Nanobody variants against Mycoplasma ribosomal protein bS16

The starting design is a 124-residue nanobody that lays its CDR3 along a strand of its target, small ribosomal subunit protein bS16 from Mycoplasma, while CDR1 and CDR2 rest on nearby helices. Every structure and binding effect described here is computed, not measured.

Target sequence: MVRIRLKKMGKKHYPIYRIVAMDARRSRDSAELGNLGFYIPRRDHFQLNVEMYQEFISKGAQPTKNLLSLIKAQVKLSHK

Starting nanobody, numbered sequentially along the chain: AVQLQASGGGFVQPGGSLRLSCAASGFPISTGLLGWFRQAPGKEREFVSYILVSIDFIYYADSVKGRFTISRDNSKNTVYLQMNSLRAEDTATYYCAKLQYLTRYISESDVSYWGQGTQVTVSS

The predicted pose of the binder on its target:
């Protein structure tokens, strides 16, 4: 099962999230299948590659609830 | 090849309504982030609305919120913009657009493909 999820990185006071597609069954030996974007909360930077996202979705990938919530939150703020 | 064809513009009195259509070819809209921009004479192109079709996520610029409604019909591969309560300041060329990235701030630089414009004129 392929999931599209947030992968936390960066430092304790400066988190960086990558939006990645990965195989949940291979988490011990897992390799990322794709990098779809990023979210840097301290810089208000968010980017999602829609074509890659939809391509993985069409192949049965499942986005996590956390990712869906982030997308909705970021888009709602994009028009201030 | 990706193509977007906008239609439905015209002349209308203030308070009137128009419905714009954006017919897409070269990709199914069900996989797309599609939207509308507009450009008044002498101004930069500005964001109006978009729809992330796969989850029916819709967003509007503050200036049109409550008056405009974006929608889609996947069977016709078409996106619509219903414009109600039109005002003189809505006068512009309206463009259908396909975006590659969903970002925090959407501007014309985020557009991957533009359709040809359709003129909307609101005058008393």
């Amino acid at each position: 099962m392929v999931r599209i999820r947030l992968k936390k990185m960066g430092k304790k006071h400066y988190p960086i999230y990558r939006i990645v597609a990965m195989d949940a069954r291979r988490s011990r030996d897992s390799a990322e299948l794709g990098n779809l974007g990023f979210y840097i909360p301290r810089r208000d930077h968010f980017q999602l590659n829609v074509e890659m996202y939809q391509e993985f979705i069409s192949k049965g990938a499942q986005p996590t609830k956390n990712l869906l919530s982030l997308i909705k939150a970021q888009v709602k703020l994009s028009h201030k | 090849a990706v193509q977007l064809q906008a239609s439905g513009g015209g002349f209308v009195q203030p308070g009137g309504s128009l419905r714009l259509s954006c017919a897409a070819s070269g990709f199914p809209i069900s996989t797309g982030l599609l939207g509308w921009f507009r450009q008044a004479p002498g101004k930069e192109r500005e964001f109006v609305s978009y729809i992330l079709v796969s989850i029916d996520f819709i967003y509007y610029a503050d200036s049109v919120k409550g008056r405009f409604t974006i929608s889609r019909d996947n069977s016709k591969n078409t996106v619509y913009l219903q414009m109600n309560s039109l005002r003189a300041e809505d006068t512009a060329t309206y463009y259908c657009a396909k975006l590659q990235y969903l970002t925090r701030y959407i501007s014309e630089s985020d557009v991957s493909y533009w359709g040809q414009g359709t003129q909307v004129t609101v005058s008393s």

Binder Gln100 and Leu102 form backbone hydrogen bonds with target Val50 and Leu48, and binder Tyr101 and Thr103 lie against target Gln47. Binder Leu33 and Leu52 meet target Val50, binder Phe57 covers target Val75, and binder Lys98 forms a salt bridge with target Glu51. All edits are to the binder.

The first variant changes tyrosine 50 to tryptophan, leucine 52 to proline, tyrosine 101 to tryptophan and leucine 102 to aspartate, and is predicted to weaken binding greatly. No reliable pose emerges. Proline may distort CDR2, and aspartate puts a charge where leucine met target Phe46, but neither is tested alone.

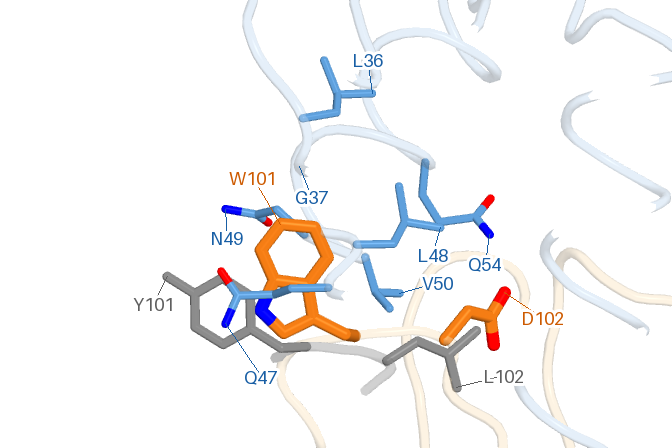
Tyrosine 101 to tryptophan and leucine 102 to aspartate, overlaid on the earlier pose near target Gln47 and Leu48, with old side chains gray, new ones orange and target residues blue. These views use one predicted model apiece and draw its polar contacts as dashes; the description keeps to bonds found in a majority of the models.

Changing tyrosine 101 to threonine is predicted to impair binding. The ring lay across target Gln47 and Asn49, and the variant cannot be placed with confidence, which suggests that this broad contact helps seat CDR3.

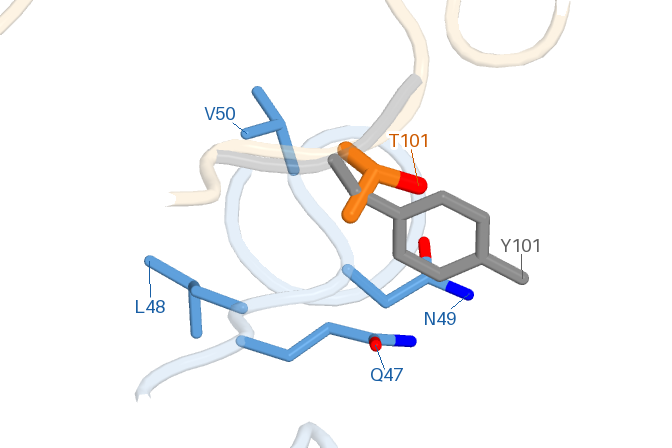
Tyrosine 101 to threonine, beside target Gln47 and Asn49.

Together, serine 30 to arginine, glycine 32 to isoleucine, leucine 33 to valine and tyrosine 101 to lysine are predicted to weaken binding. The pose is again uncertain. Losing the ring may contribute, as may shortening the leucine that reached target Val50. The start remains the current lead.

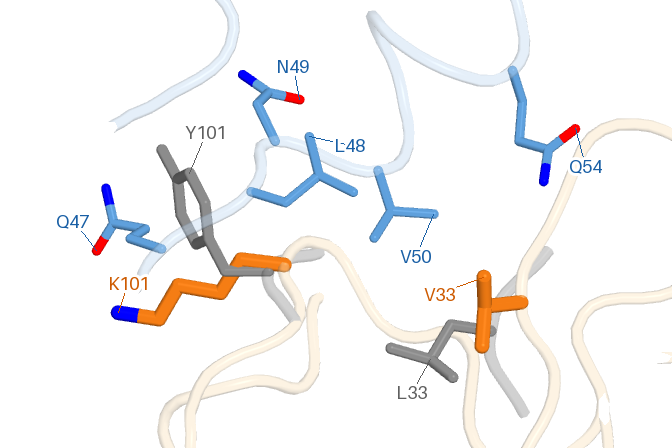
Tyrosine 101 to lysine and leucine 33 to valine, near target Gln47 and Val50.

Editing phenylalanine 57 to leucine is predicted to strengthen binding greatly, and this becomes the current lead. Both side chains touch target Val75, so the smaller, branched one probably fits that helix more comfortably. Binder Gln100 also gains contact with target Glu51.

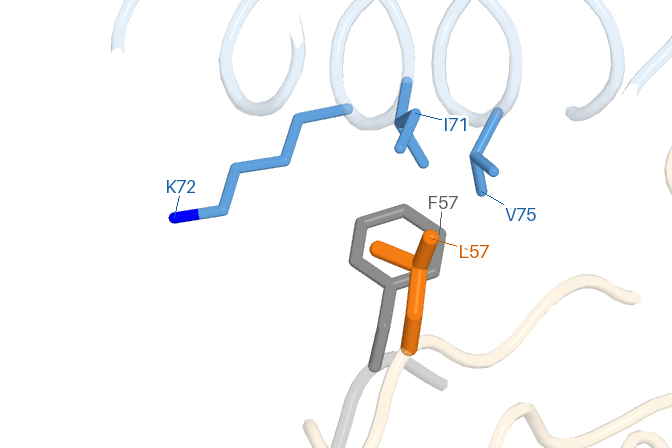
Phenylalanine 57 to leucine, by target Lys72 and Val75.

A variant taking threonine 103 to phenylalanine is predicted to impair binding. Contact with target Gln47 persists and binder Leu52 settles against target Val50, but the current lead's backbone hydrogen bond between binder Arg104 and target Phe46 disappears. The ring may be too bulky for this stretch of strand.

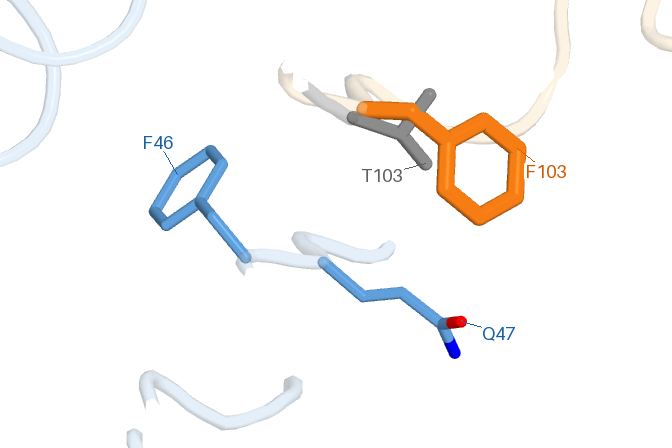
Threonine 103 to phenylalanine, beside target Phe46 and Gln47.

Switching leucine 52 to isoleucine is predicted to weaken binding. In the current lead, leucine only grazes target Val50 and Gln54; isoleucine instead grazes target Ile71 and Val75, so neither seems to fill the space. Binder Tyr50 and Ile55 gain contacts, but binder Arg104 loses its backbone bond.

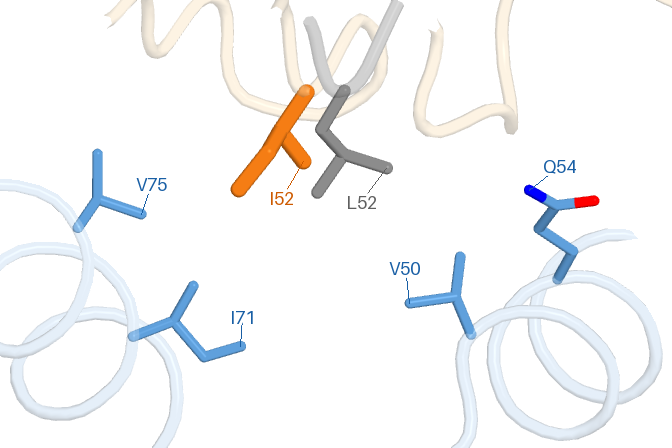
Leucine 52 to isoleucine, among target Val50, Gln54, Ile71 and Val75.

Combining serine 54 to glycine, tyrosine 59 to arginine, leucine 99 to alanine and tyrosine 101 to leucine is predicted to impair binding severely. Binder Leu101 keeps the tyrosine's partners, but hydrogen bonds from binder positions 54, 59 and 104 to target Gln54, Ser78 and Phe46 are lost. The pose also shifts, and no one edit can be blamed.

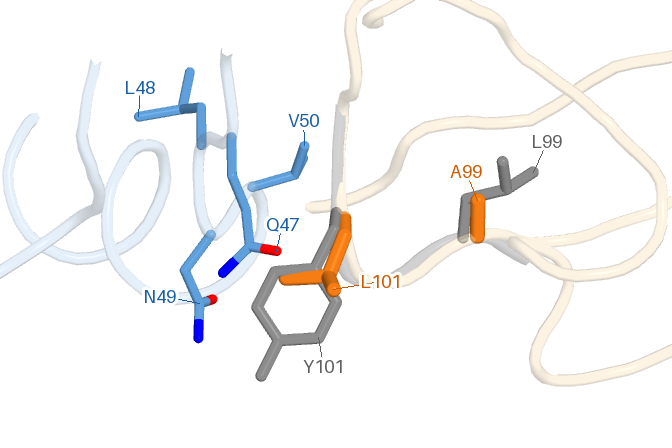
Tyrosine 101 to leucine and leucine 99 to alanine, near target Gln47 and Asn49.

Trimming threonine 103 to serine is predicted to leave binding about the same, and threonine stays. Serine only brushes target Phe46 and Gln47, so threonine's firmer contact with the latter probably adds little.

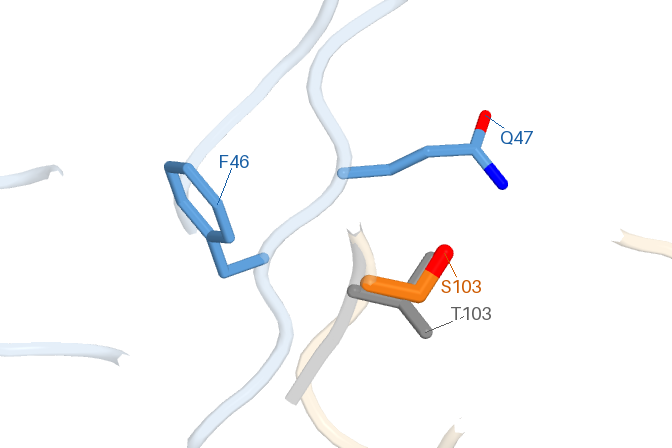
Threonine 103 to serine, beside target Phe46 and Gln47.

The variant with serine 54 to asparagine, leucine 57 to tryptophan, lysine 98 to arginine and arginine 104 to asparagine is predicted to weaken binding. The salt bridge to target Glu51 survives, but the one to target Asp44 goes, along with hydrogen bonds to target Gln54 and Gln74. New CDR3 contacts along the strand apparently do not compensate, and a large ring at binder position 57 may add to the cost.

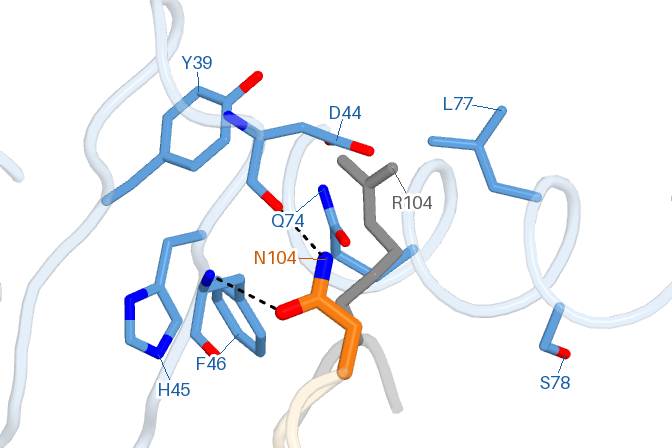
Arginine 104 to asparagine, near target Asp44, Phe46 and Gln74.

On its own, leucine 57 to tyrosine is predicted to weaken binding sharply. Tyrosine still reaches target Val75, but binder Arg104 loses its backbone bond to target Phe46. Taken with phenylalanine, this suggests that aromatic rings suit the site poorly.

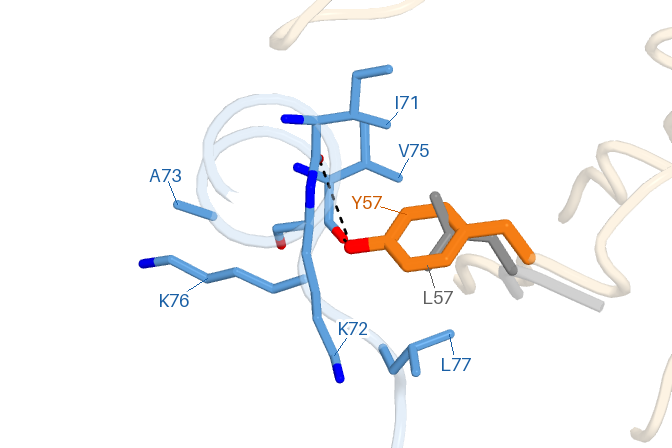
Leucine 57 to tyrosine, by target Lys72 and Val75.

Changing arginine 104 to histidine is predicted to impair binding. Histidine hydrogen-bonds to target Gln74 and the backbone of target Asp44, but gives up the salt bridge, the backbone bond to target Phe46 and contact with target Leu77. Binder Ser54 also releases target Gln54, so the cost may be spread over several contacts.

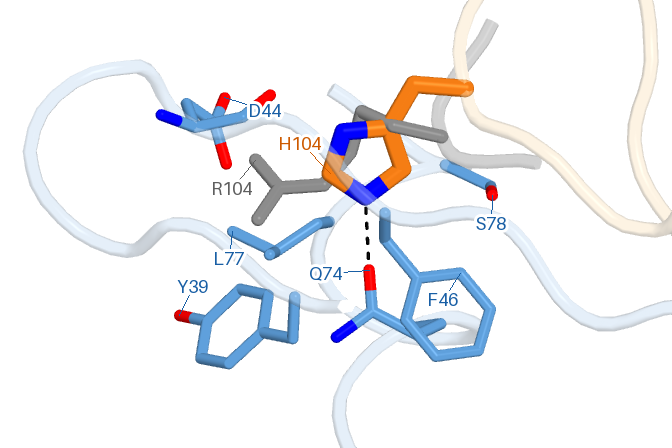
Arginine 104 to histidine, near target Asp44, Gln74 and Leu77.

The edit of glutamine 100 to tyrosine is predicted to impair binding greatly. The backbone bond to target Val50 holds, while contact with target Glu51 is lost. A slim polar amide may suit that acidic neighbour better than a ring, though the contacts hardly explain so large an effect.

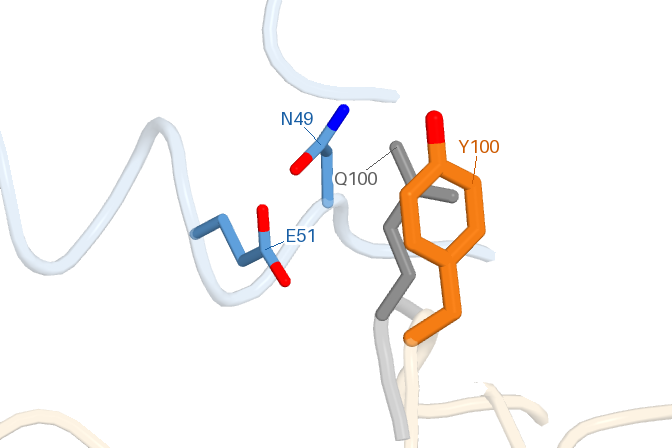
Glutamine 100 to tyrosine, beside target Asn49 and Glu51.

Enlarging leucine 52 to tryptophan is predicted to improve binding greatly, and it joins Leu57 in the current lead. Where leucine made only glancing contact, the indole presses against target Leu48, Val50, Tyr53 and Ile71. It probably fills a hydrophobic hollow between the strand and the helices.

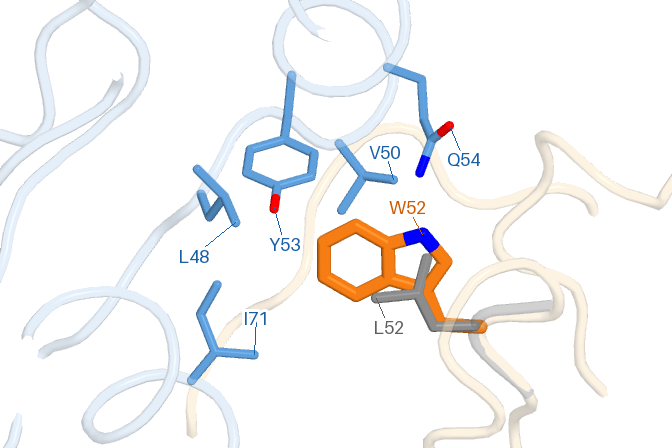
Leucine 52 to tryptophan, among target Leu48, Val50, Tyr53 and Ile71.

Taking threonine 103 to leucine is predicted to weaken binding. Both residues lie against target Gln47; elsewhere, binder Thr31 gains contact with target Gln54 and binder Ser112 loses a hydrogen bond to target Glu51. As with phenylalanine, extra bulk may disturb the loop.

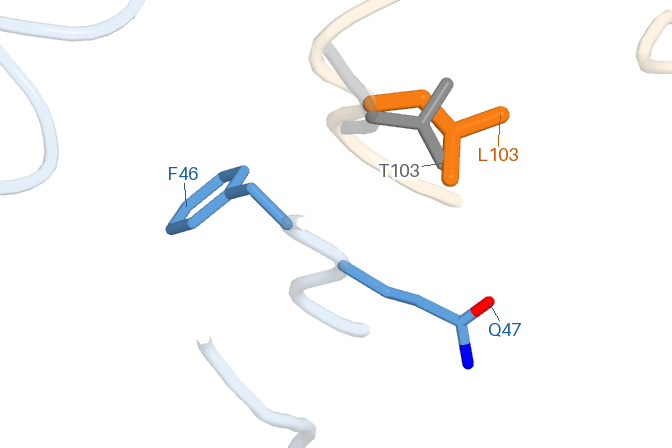
Threonine 103 to leucine, beside target Phe46 and Gln47.

A variant combining leucine 57 to isoleucine, tyrosine 59 to threonine, tyrosine 101 to phenylalanine and leucine 102 to proline is predicted to weaken binding severely. It has no dependable pose. Proline is a plausible suspect, since it lacks a backbone NH and replaces a residue that paired with the backbone of target Leu48, but the edits cannot be separated.

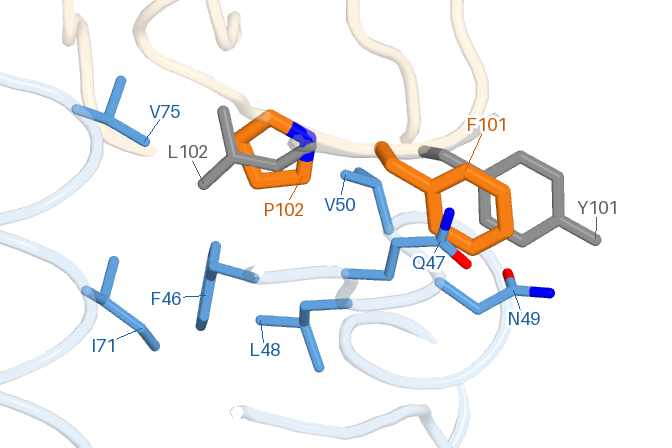
Leucine 102 to proline and tyrosine 101 to phenylalanine, near target Phe46, Gln47 and Leu48.

Changing leucine 102 to phenylalanine makes little predicted difference to binding and is not carried forward. The ring keeps the contact with target Phe46 and adds target Ile71 and Gln74, with the backbone bond intact. There seems to be room for it, but no reward for the added contact.

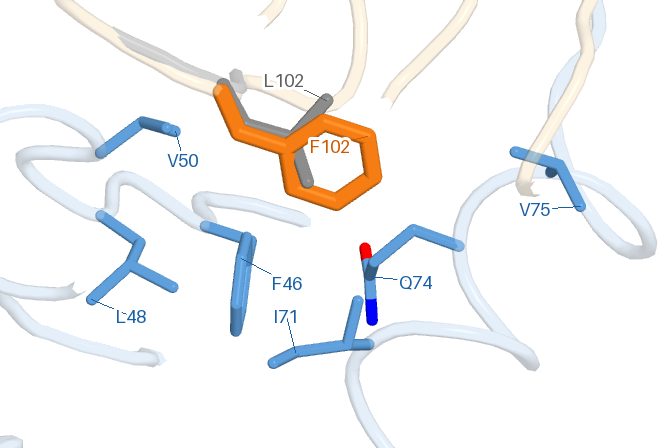
Leucine 102 to phenylalanine, among target Phe46, Ile71 and Gln74.

Made together, leucine 57 to isoleucine, tyrosine 101 to serine, leucine 102 to tyrosine and arginine 104 to tyrosine are predicted to impair binding. Both new tyrosines reach target Phe46 and Gln74, but serine scarcely meets the strand and the salt bridge to target Asp44 is gone. Losing the ring at binder position 101 may again matter.

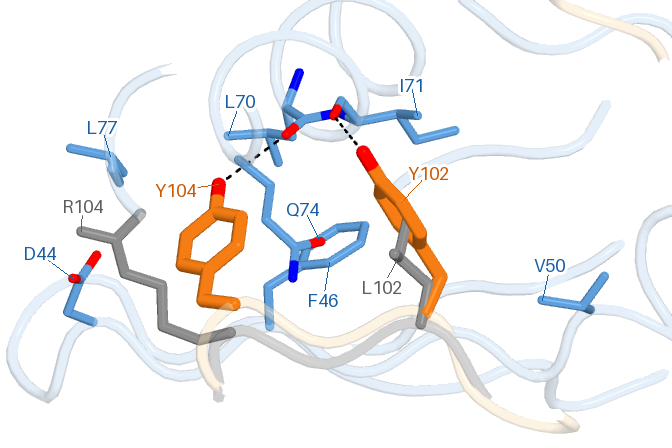
Arginine 104 to tyrosine and leucine 102 to tyrosine, near target Asp44, Phe46 and Gln74.

The combination of tyrosine 59 to serine, leucine 99 to isoleucine, arginine 104 to leucine and serine 109 to alanine is predicted to strengthen binding, and all four enter the current lead. Binder position 59 trades contact with target Val75 for a hydrogen bond to target Ser78. Binder position 104 leaves target Asp44 and Phe46 for target Leu77 and Ser78, and binder Asp62 reaches target Lys80. Binder Ile99 and Ala109 make no lasting contact. A closer hold on the target's C-terminal end may explain the gain, though no edit is isolated.

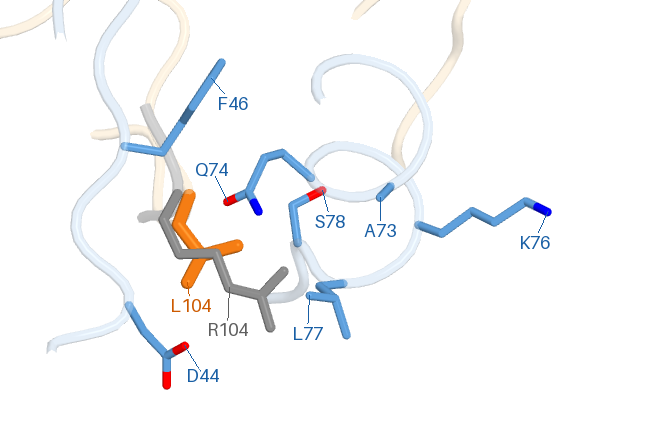
Arginine 104 to leucine, near target Asp44, Leu77 and Ser78.

Swapping threonine 103 to valine is predicted to leave binding essentially unchanged, so threonine remains. The similarly sized valine keeps the contact with target Gln47, suggesting that the hydroxyl is dispensable.

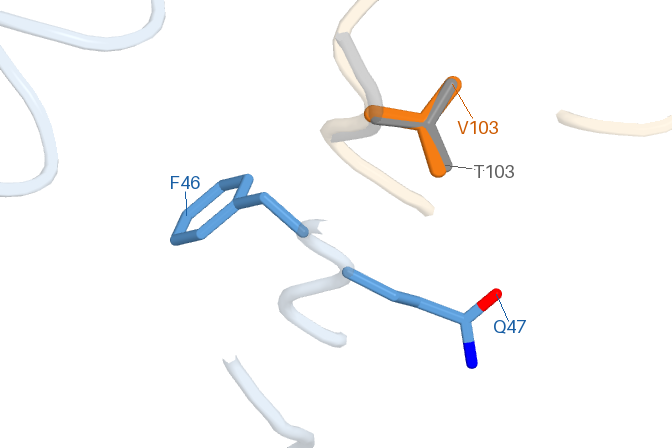
Threonine 103 to valine, beside target Phe46 and Gln47.

The best design overall differs from the start by Trp52, Leu57, Ser59, Ile99, Leu104 and Ala109. It is predicted to bind far more strongly, with a confidently modelled interface.

Its sequence: AVQLQASGGGFVQPGGSLRLSCAASGFPISTGLLGWFRQAPGKEREFVSYIWVSIDLISYADSVKGRFTISRDNSKNTVYLQMNSLRAEDTATYYCAKIQYLTLYISEADVSYWGQGTQVTVSS

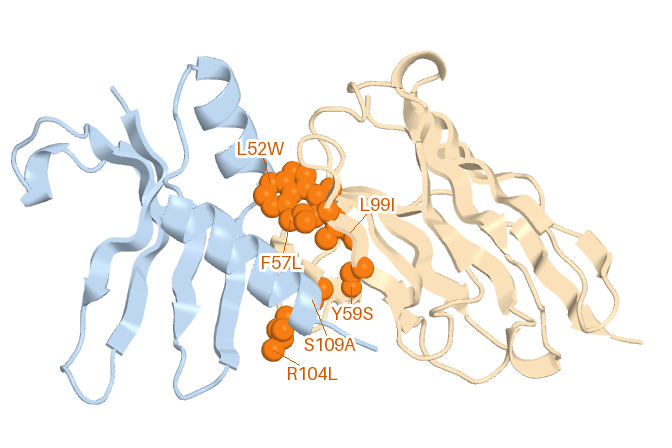
The whole final complex, with the target pale blue, the binder pale orange and side chains that differ from the start as orange spheres.

Against this target, the predictions favor tryptophan at binder position 52, for the hydrophobic patch around target Val50 and Ile71, and leucine rather than an aromatic ring at 57, against target Val75. They favor a CDR3 paired to the target strand, with glutamine at 100, tyrosine at 101, leucine or phenylalanine at 102, and a small residue at 103. Serine at 59 and leucine at 104 are favored as part of a combination, in which the salt bridge to target Asp44 is expendable. They argue against isoleucine at 52, tyrosine at 100, losing the ring at 101, bulk at 103, histidine at 104 and, on the weaker evidence of combined edits, proline or aspartate at 102.